Student: The target is bacterial 7,8-dihydroneopterin aldolase, with this sequence: MDRPQALNTQRKREDRDVTIGTTGLKNLRVDCVVGVYDYERAAAQPVLFDIELDYDFAAAAGSDAIGDAIDYDRAATAVTALVQERQFALLESMAEAVAARLLDEMPPVQIVRLEIRKPQAVPAAAGAFVRVERTRV

The starting minibinder is: DEENRRGALEFIRQVEEMISATMRELARLEEEAARAGGEERERLEAEIREERGFLASLANTYAQLVDYYEELEAERR

A model of the two together, with the target as the first chain:
Amino acid sequence: MDRPQALNTQRKREDRDVTIGTTGLKNLRVDCVVGVYDYERAAAQPVLFDIELDYDFAAAAGSDAIGDAIDYDRAATAVTALVQERQFALLESMAEAVAARLLDEMPPVQIVRLEIRKPQAVPAAAGAFVRVERTRV
Amino acid sequence: DEENRRGALEFIRQVEEMISATMRELARLEEEAARAGGEERERLEAEIREERGFLASLANTYAQLVDYYEELEAERR
Repeated sequence: MDRPQALNTQRKREDRDVTIGTTGLKNLRVDCVVGVYDYERAAAQPVLFDIELDYDFAAAAGSDAIGDAIDYDRAATAVTALVQERQFALLESMAEAVAARLLDEMPPVQIVRLEIRKPQAVPAAAGAFVRVERTRV
Repeated sequence: DEENRRGALEFIRQVEEMISATMRELARLEEEAARAGGEERERLEAEIREERGFLASLANTYAQLVDYYEELEAERR
């Protein structure tokens, strides 16, 4: 009893049927208020974002149409507006809100990975950071 | 109030120290870039651009903190 097609087909179909790629933004700068102390609330500081977005490239790769691809400008605008409007106290809260907004704004995205940095925090270091990964439910 | 004022002053001092350190690093990088060529010069010039951006951000934060501190001092009356 031979099963070579089933095994090969499963491997080939998964590779061909799932073309998950990663796109994103490196070092997106948003000047914003972040922190709990009154003196932190009185001065904007740069916050830096590395954003990775996993989605199925098949439609965009097949059509070569911009409407089938992720809109980087829209992502940057949405993150910037959210972060500036909310003036988060914690980077953890910021990360959760930003990840949720990116998933909401871009339905094709399956996974968001974020790193958020405060380069002016903790002078003895190259800044403070949080990192999260969130999957569409 | 007094804790908030002290915190602001301490943060101002930290930003001043970061400004000074960043200016020293820029001076070092600029001397190295002046003697370098090729890929090494390009790497140094990229680092210089990053440090200048950070310096500018520190200057903006500093100005805002000083304004805030002066408002706190005026309100103590």

Tutor: All the structures and binding outcomes here are predictions, with no experimental measurements behind them.

Student: The first candidate changes the binder's F to V at position 54, in helix 2, where F54 rests against target P119. Would the modelled complex be more or less stable?

Tutor: More stable, by prediction, so this becomes the template, the design to beat. V54 only grazes target R29, but the binder's G53 backbone and S57 gain hydrogen bonds to R29, and its F11 meets target Q120. Binder M18 leaves target P123, and S57 loses its bonds to Q120. Removing the ring may let helix 2 settle nearer the strand carrying R29.

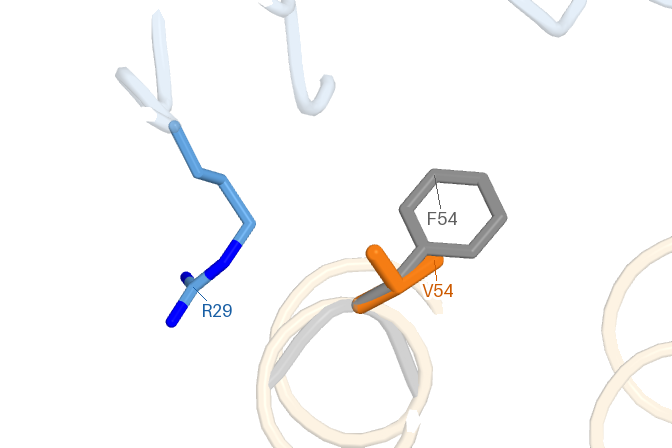
F to V at position 54 beside target R29, with the old binder overlaid on the new pose, the old side chain gray, the new one orange and the target blue. The close-ups each come from a single predicted structure, whose polar contacts are dashed; the text counts only contacts that most of the models share.

Student: Next come E to H at position 50 and S to M at position 57. E50 brushes target N27, while S57 hydrogen-bonds to target R29 and D31 and touches P46. Is this variant expected to be a stronger binder?

Tutor: No, it's predicted to be weaker, so the template stays. H50 skims R29 and M57 lies against D31, but serine's hydrogen bonds are gone, along with the one from binder G53. Losing that polar network is a plausible cause, though the two mutations aren't separated.

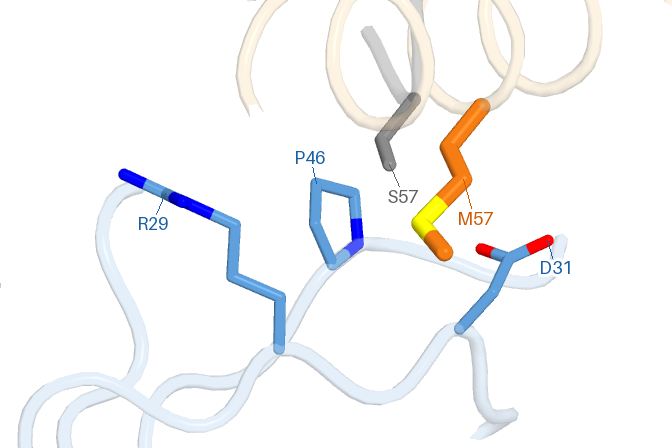
S to M at position 57, with target R29, D31 and P46.

Student: Take E to K at position 50 with Y to K at position 68. E50 is at the fringe near target N27, and Y68, further along helix 2, covers target D38, Y39 and A42. Does computed affinity improve over the template?

Tutor: No, predicted affinity is greatly diminished, and no reliable pose emerges. A flexible, charged lysine may be a poor replacement for the broad ring at 68, but either mutation could contribute.

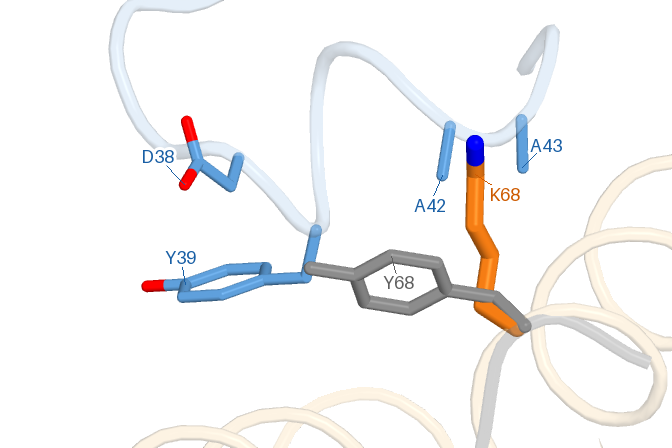
Y to K at position 68, overlaid on the template's pose, with target D38, Y39, A42 and A43.

Student: Is the target predicted to be bound less tightly after F to T at position 11 and S to Y at position 57? F11, in helix 1, contacts target Y39 and Q120, and S57 bonds to target R29 and D31.

Tutor: Yes, far less tightly in the model, which can't place the binder with confidence. Threonine offers much less nonpolar surface than phenylalanine, and tyrosine may crowd serine's spot. Either could be responsible.

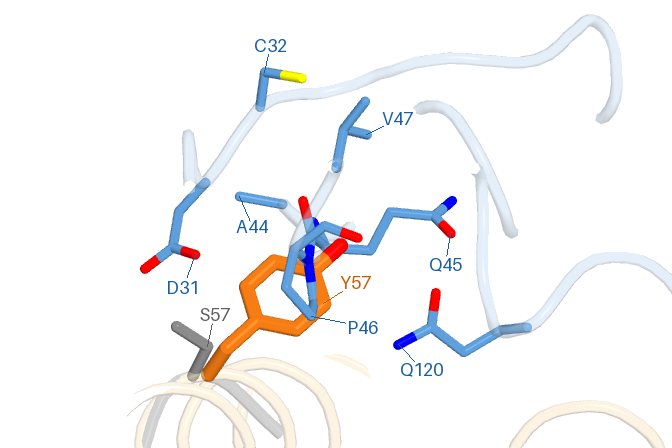
S to Y at position 57, overlaid on the template's pose, with target residues including D31, Q45 and P46.

Student: Q14 lies against target P123, and V54 hardly reaches target R29. With Q to L at position 14 and V to L at position 54, would the predicted complex be more or less stable?

Tutor: It's computed to be more stable, and both leucines enter the template. L14 touches Q120 as well as P123, and L54 reaches target P46. Proline rings make good nonpolar partners for leucine, which may explain the gain, although neither mutation can be credited alone.

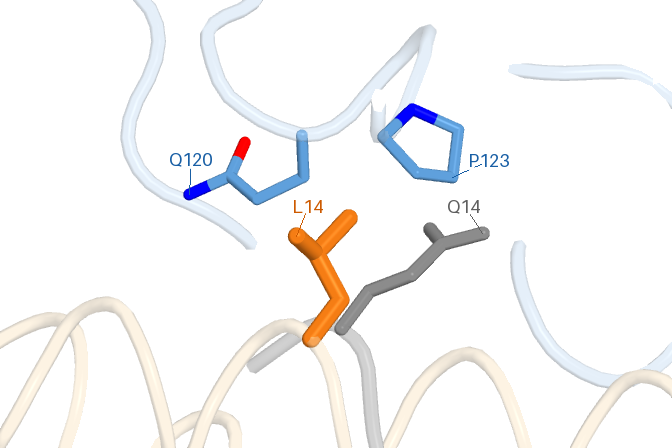
Q to L at position 14, with target Q120 and P123.

Student: Now M to E at position 18 and L to Y at position 58. M18 meets target P119 and Q120, and L58 sits on target P46. Is this predicted to be a stronger binder?

Tutor: No, it's expected to bind about as well, and the template is unchanged. Y58 keeps P46 and adds packing and a hydrogen bond with Q120. E18 retains only Q120, while binder L14 loses its contact there. The gains and losses may cancel.

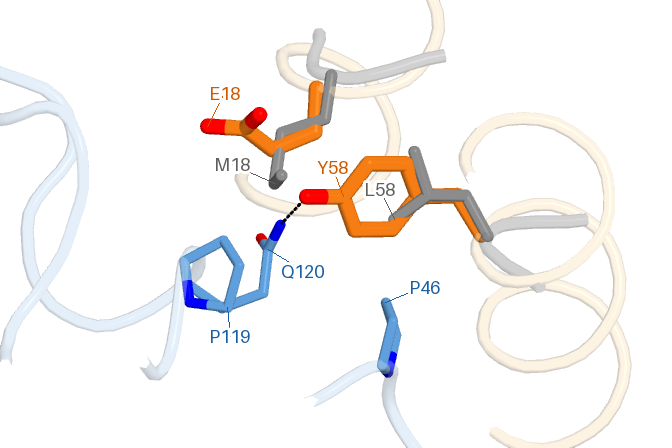
L to Y at position 58 and M to E at position 18, with target P46, P119 and Q120.

Student: G7, in helix 1, just grazes target Y39, and L58 contacts target P46. Do G to F at position 7 and L to I at position 58 enhance predicted affinity?

Tutor: No, computed affinity falls sharply, with no trustworthy pose. There may be no room for a ring where glycine faces Y39. Isoleucine also branches closer to the backbone than leucine and could fit differently, so the cause is unresolved.

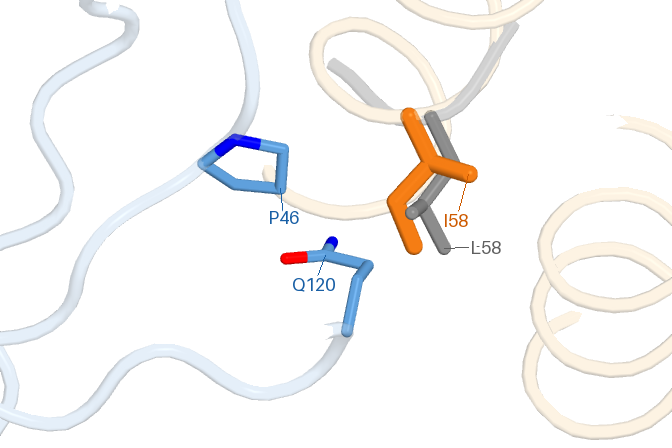
L to I at position 58, overlaid on the template's pose, with target P46 and Q120.

Student: Is the target expected to be held less tightly after G to E at position 53 and Y to R at position 68? The G53 backbone bonds to target R29, and Y68 lies across target D38, Y39 and A42.

Tutor: Yes, much less tightly, according to the prediction, and the binding arrangement is uncertain. On paper, glutamate could pair with R29 and arginine with D38. Added bulk at 53 or the missing ring at 68 may outweigh any such attraction.

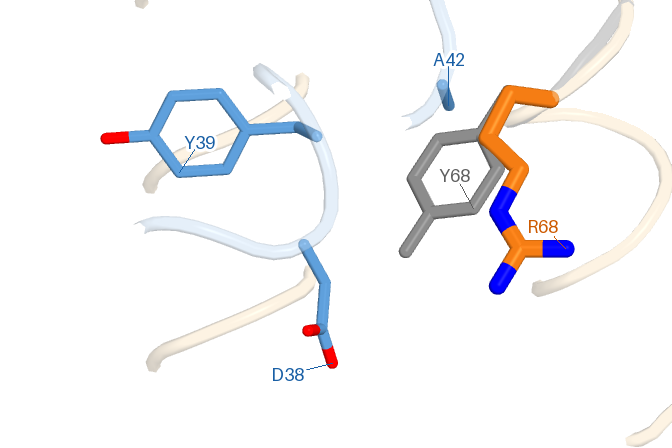
Y to R at position 68, overlaid on the template's pose, with target D38, Y39 and A42.

Student: What about Y to I at position 68 alone, at that same patch of target D38, Y39 and A42? Would the computed complex be more or less stable?

Tutor: Far less stable in the model, with no dependable pose. This time the loss belongs to position 68, and the template keeps its tyrosine. Being hydrophobic seems insufficient: the patch probably needs the reach and flat face of the ring.

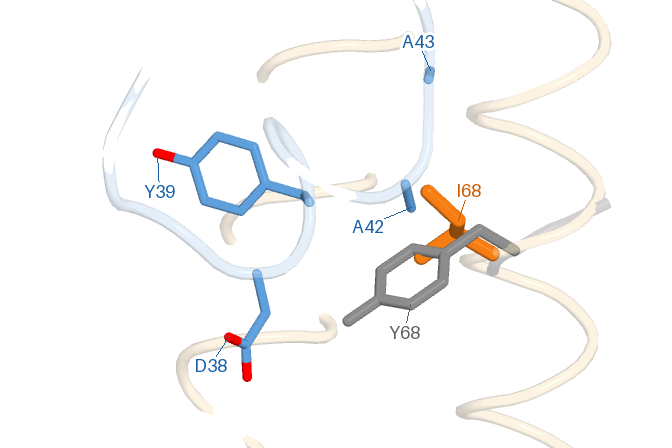
Y to I at position 68, overlaid on the template's pose, with target D38, Y39, A42 and A43.

Student: Another single mutation is G to D at position 7, where glycine makes only glancing contact with target Y39. Is that modelled as a stronger binder?

Tutor: No, it's predicted to be much weaker, and no clear pose is found. Glycine may matter for the space it leaves. A side chain here could obstruct Y39, and burying a charge would add to the cost.

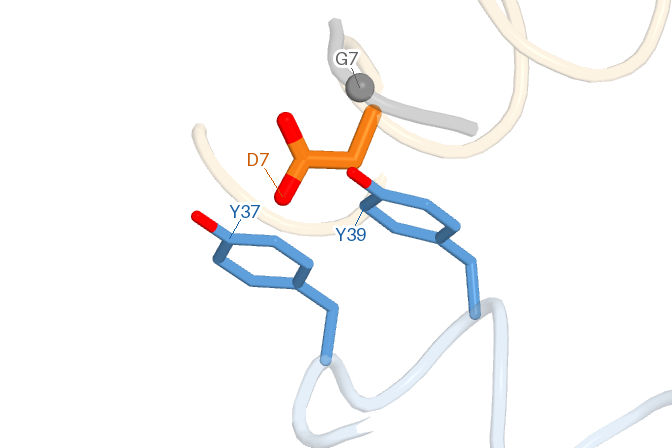
G to D at position 7, overlaid on the template's pose, with target Y37 and Y39.

Student: E50 scarcely touches target N27. Is E to M at position 50 expected to give enhanced affinity over the template?

Tutor: No, predicted affinity is comparable, so E50 stays. Methionine brushes N27 just as lightly. This position appears peripheral, which suggests that its partner mutations did more of the damage in the earlier pairs.

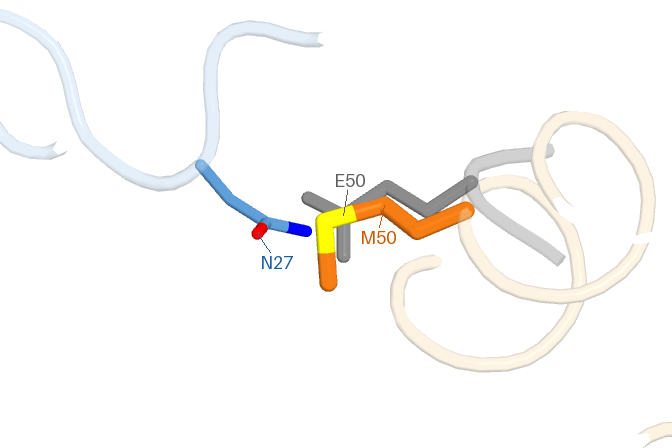
E to M at position 50, with target N27.

Student: Then consider E to S at position 50 with S to R at position 57, changing the light contact with target N27 and the residue bonded to target R29 and D31. Is the target predicted to be bound less tightly?

Tutor: Yes, far less tightly by prediction, and the binder has no convincing placement. Arginine might attract D31, but it is much larger than serine and brings positive charge beside R29. That makes it the likelier culprit, though it isn't tested alone.

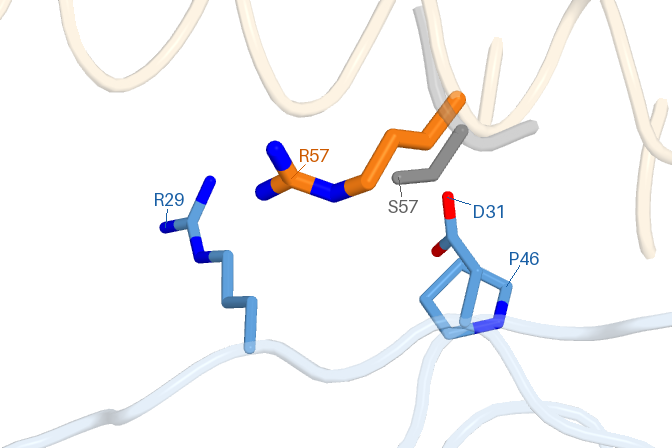
S to R at position 57, with target R29, D31 and P46.

Student: If S to I at position 57 and Y to D at position 68 went in, would the predicted complex be more or less stable? S57 engages target R29, D31 and P46, while Y68 covers target D38, Y39 and A42.

Tutor: The model makes it much less stable and gives no credible pose. Isoleucine's side chain cannot make serine's hydrogen bonds, and aspartate replaces the ring with a negative charge near D38. Both could hurt.

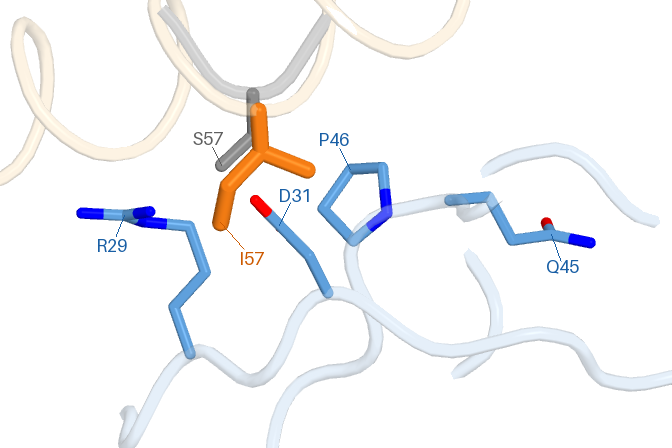
S to I at position 57, overlaid on the template's pose, with target R29, D31, Q45 and P46.

Student: In helix 1, L14 touches target Q120 and P123, while V15 has no consistent target contact. With L to Q at position 14 and V to T at position 15, is the binder expected to be stronger?

Tutor: Yes, it's predicted to be stronger, and it becomes the template. Q14 keeps Q120 but loses P123, and T15 gains a hydrogen bond to Q120. Threonine is about valine's size and adds a hydroxyl suited to glutamine's amide. That bond may drive the gain, but the mutations come together. Either way, leucine at 14 is dispensable in this setting.

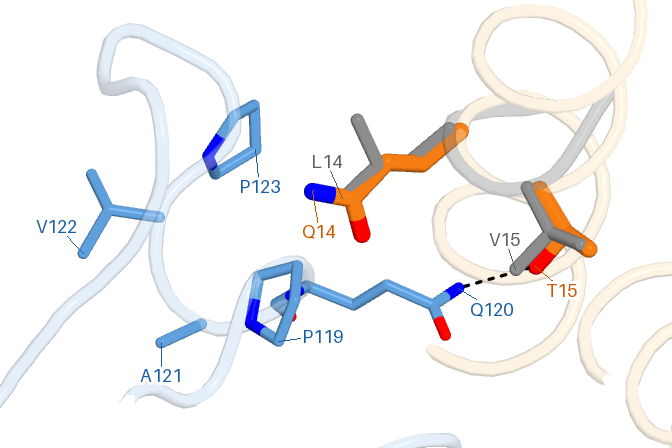
L to Q at position 14 and V to T at position 15, with the target stretch from P119 to P123.

Student: L65, in helix 2, rests on target A43. Does L to A at position 65 enhance predicted affinity?

Tutor: No, the computed affinity is comparable, and the template keeps L65. Alanine hardly reaches A43, but binder A8 now meets target Y39. A small adjustment in fit may make up for the lost packing.

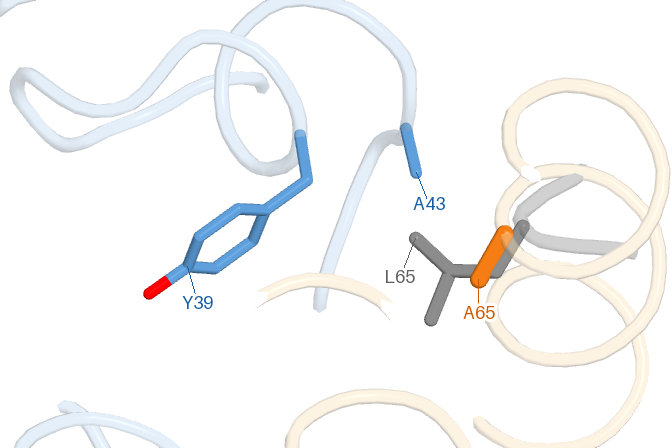
L to A at position 65, with target Y39 and A43.

Student: Is the target expected to be bound less tightly after M to F at position 18 and Y to E at position 68? In this template, M18 contacts target Q120, and Y68 contacts target Y39 and A42.

Tutor: Yes, predicted binding is far looser, with no reliable pose. Losing the tyrosine is the likely cause, as it is in line with every other replacement at 68. The effect of F18 can't be separated out.

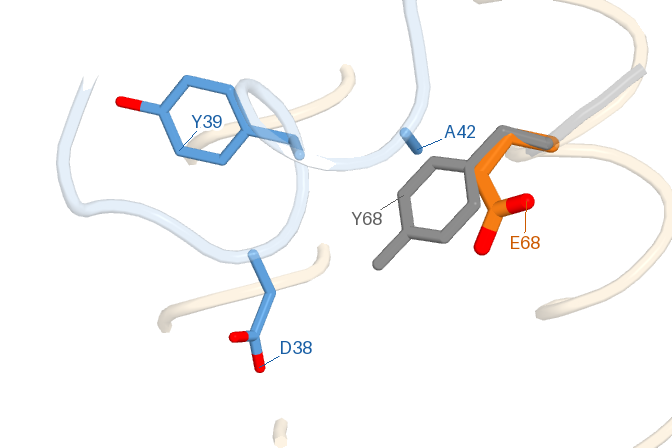
Y to E at position 68, with target D38, Y39 and A42.

Student: Take G to E at position 7 and Q to L at position 64. G7 skims target Y39, while Q64 lies against target A43 and hydrogen-bonds to the backbone of A44. Would the modelled complex be more or less stable?

Tutor: Far less stable, by prediction, and its arrangement is uncertain. Glutamate may crowd Y39, as suspected for aspartate, and leucine lacks the amide to bond with A44. Their shares of the loss are unknown.

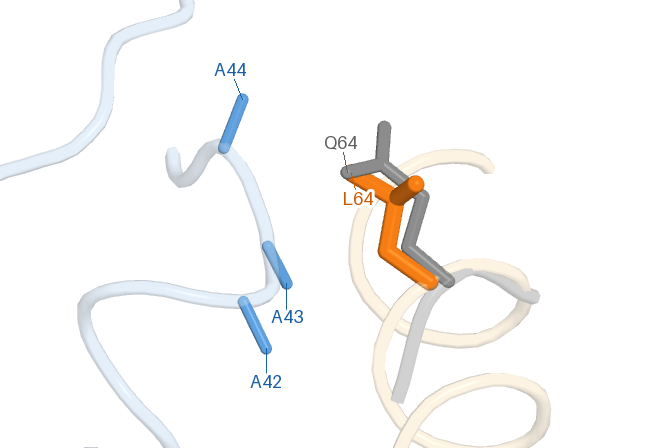
Q to L at position 64, overlaid on the template's pose, with target A42, A43 and A44.

Student: Which design comes out best overall?

Tutor: The template carrying F to L at position 54 and V to T at position 15, with position 14 back to its original Q. It has a confidently modelled interface and is predicted to bind far better than the start.

Its sequence is: DEENRRGALEFIRQTEEMISATMRELARLEEEAARAGGEERERLEAEIREERGLLASLANTYAQLVDYYEELEAERR

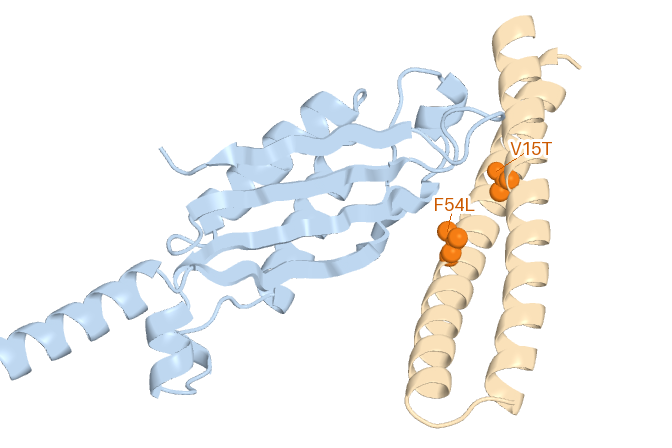
The whole final complex, with the target pale blue, the binder pale orange and side chains that differ from the start as orange spheres.

Student: So what does this target want from a binder?

Tutor: The predictions favor helix 2 running across the target's strands with small residues at 53 and 57. The G53 backbone bonds to target R29, and the S57 hydroxyl serves target R29 and D31. Leucines at 54 and 58 cover target P46, while polar T61 and Q64 bond to the target's A44 backbone. Y68 spreads its ring over target Y39 and A42.

On helix 1, the favored arrangement has aromatic F11 against target Y39 and Q120, with Q14 and M18 packing around Q120 and T15 hydrogen-bonding to it. Positions 50 and 65 look more forgiving, accepting methionine and alanine respectively.

The clearest things to avoid are giving up Y68 and filling the space at G7, since a single mutation at each severely weakens predicted binding. Larger residues at 57 also fare poorly every time, although always alongside another mutation. The evidence for keeping F11, G53 and Q64 likewise comes only from pairs, and T61 is never varied.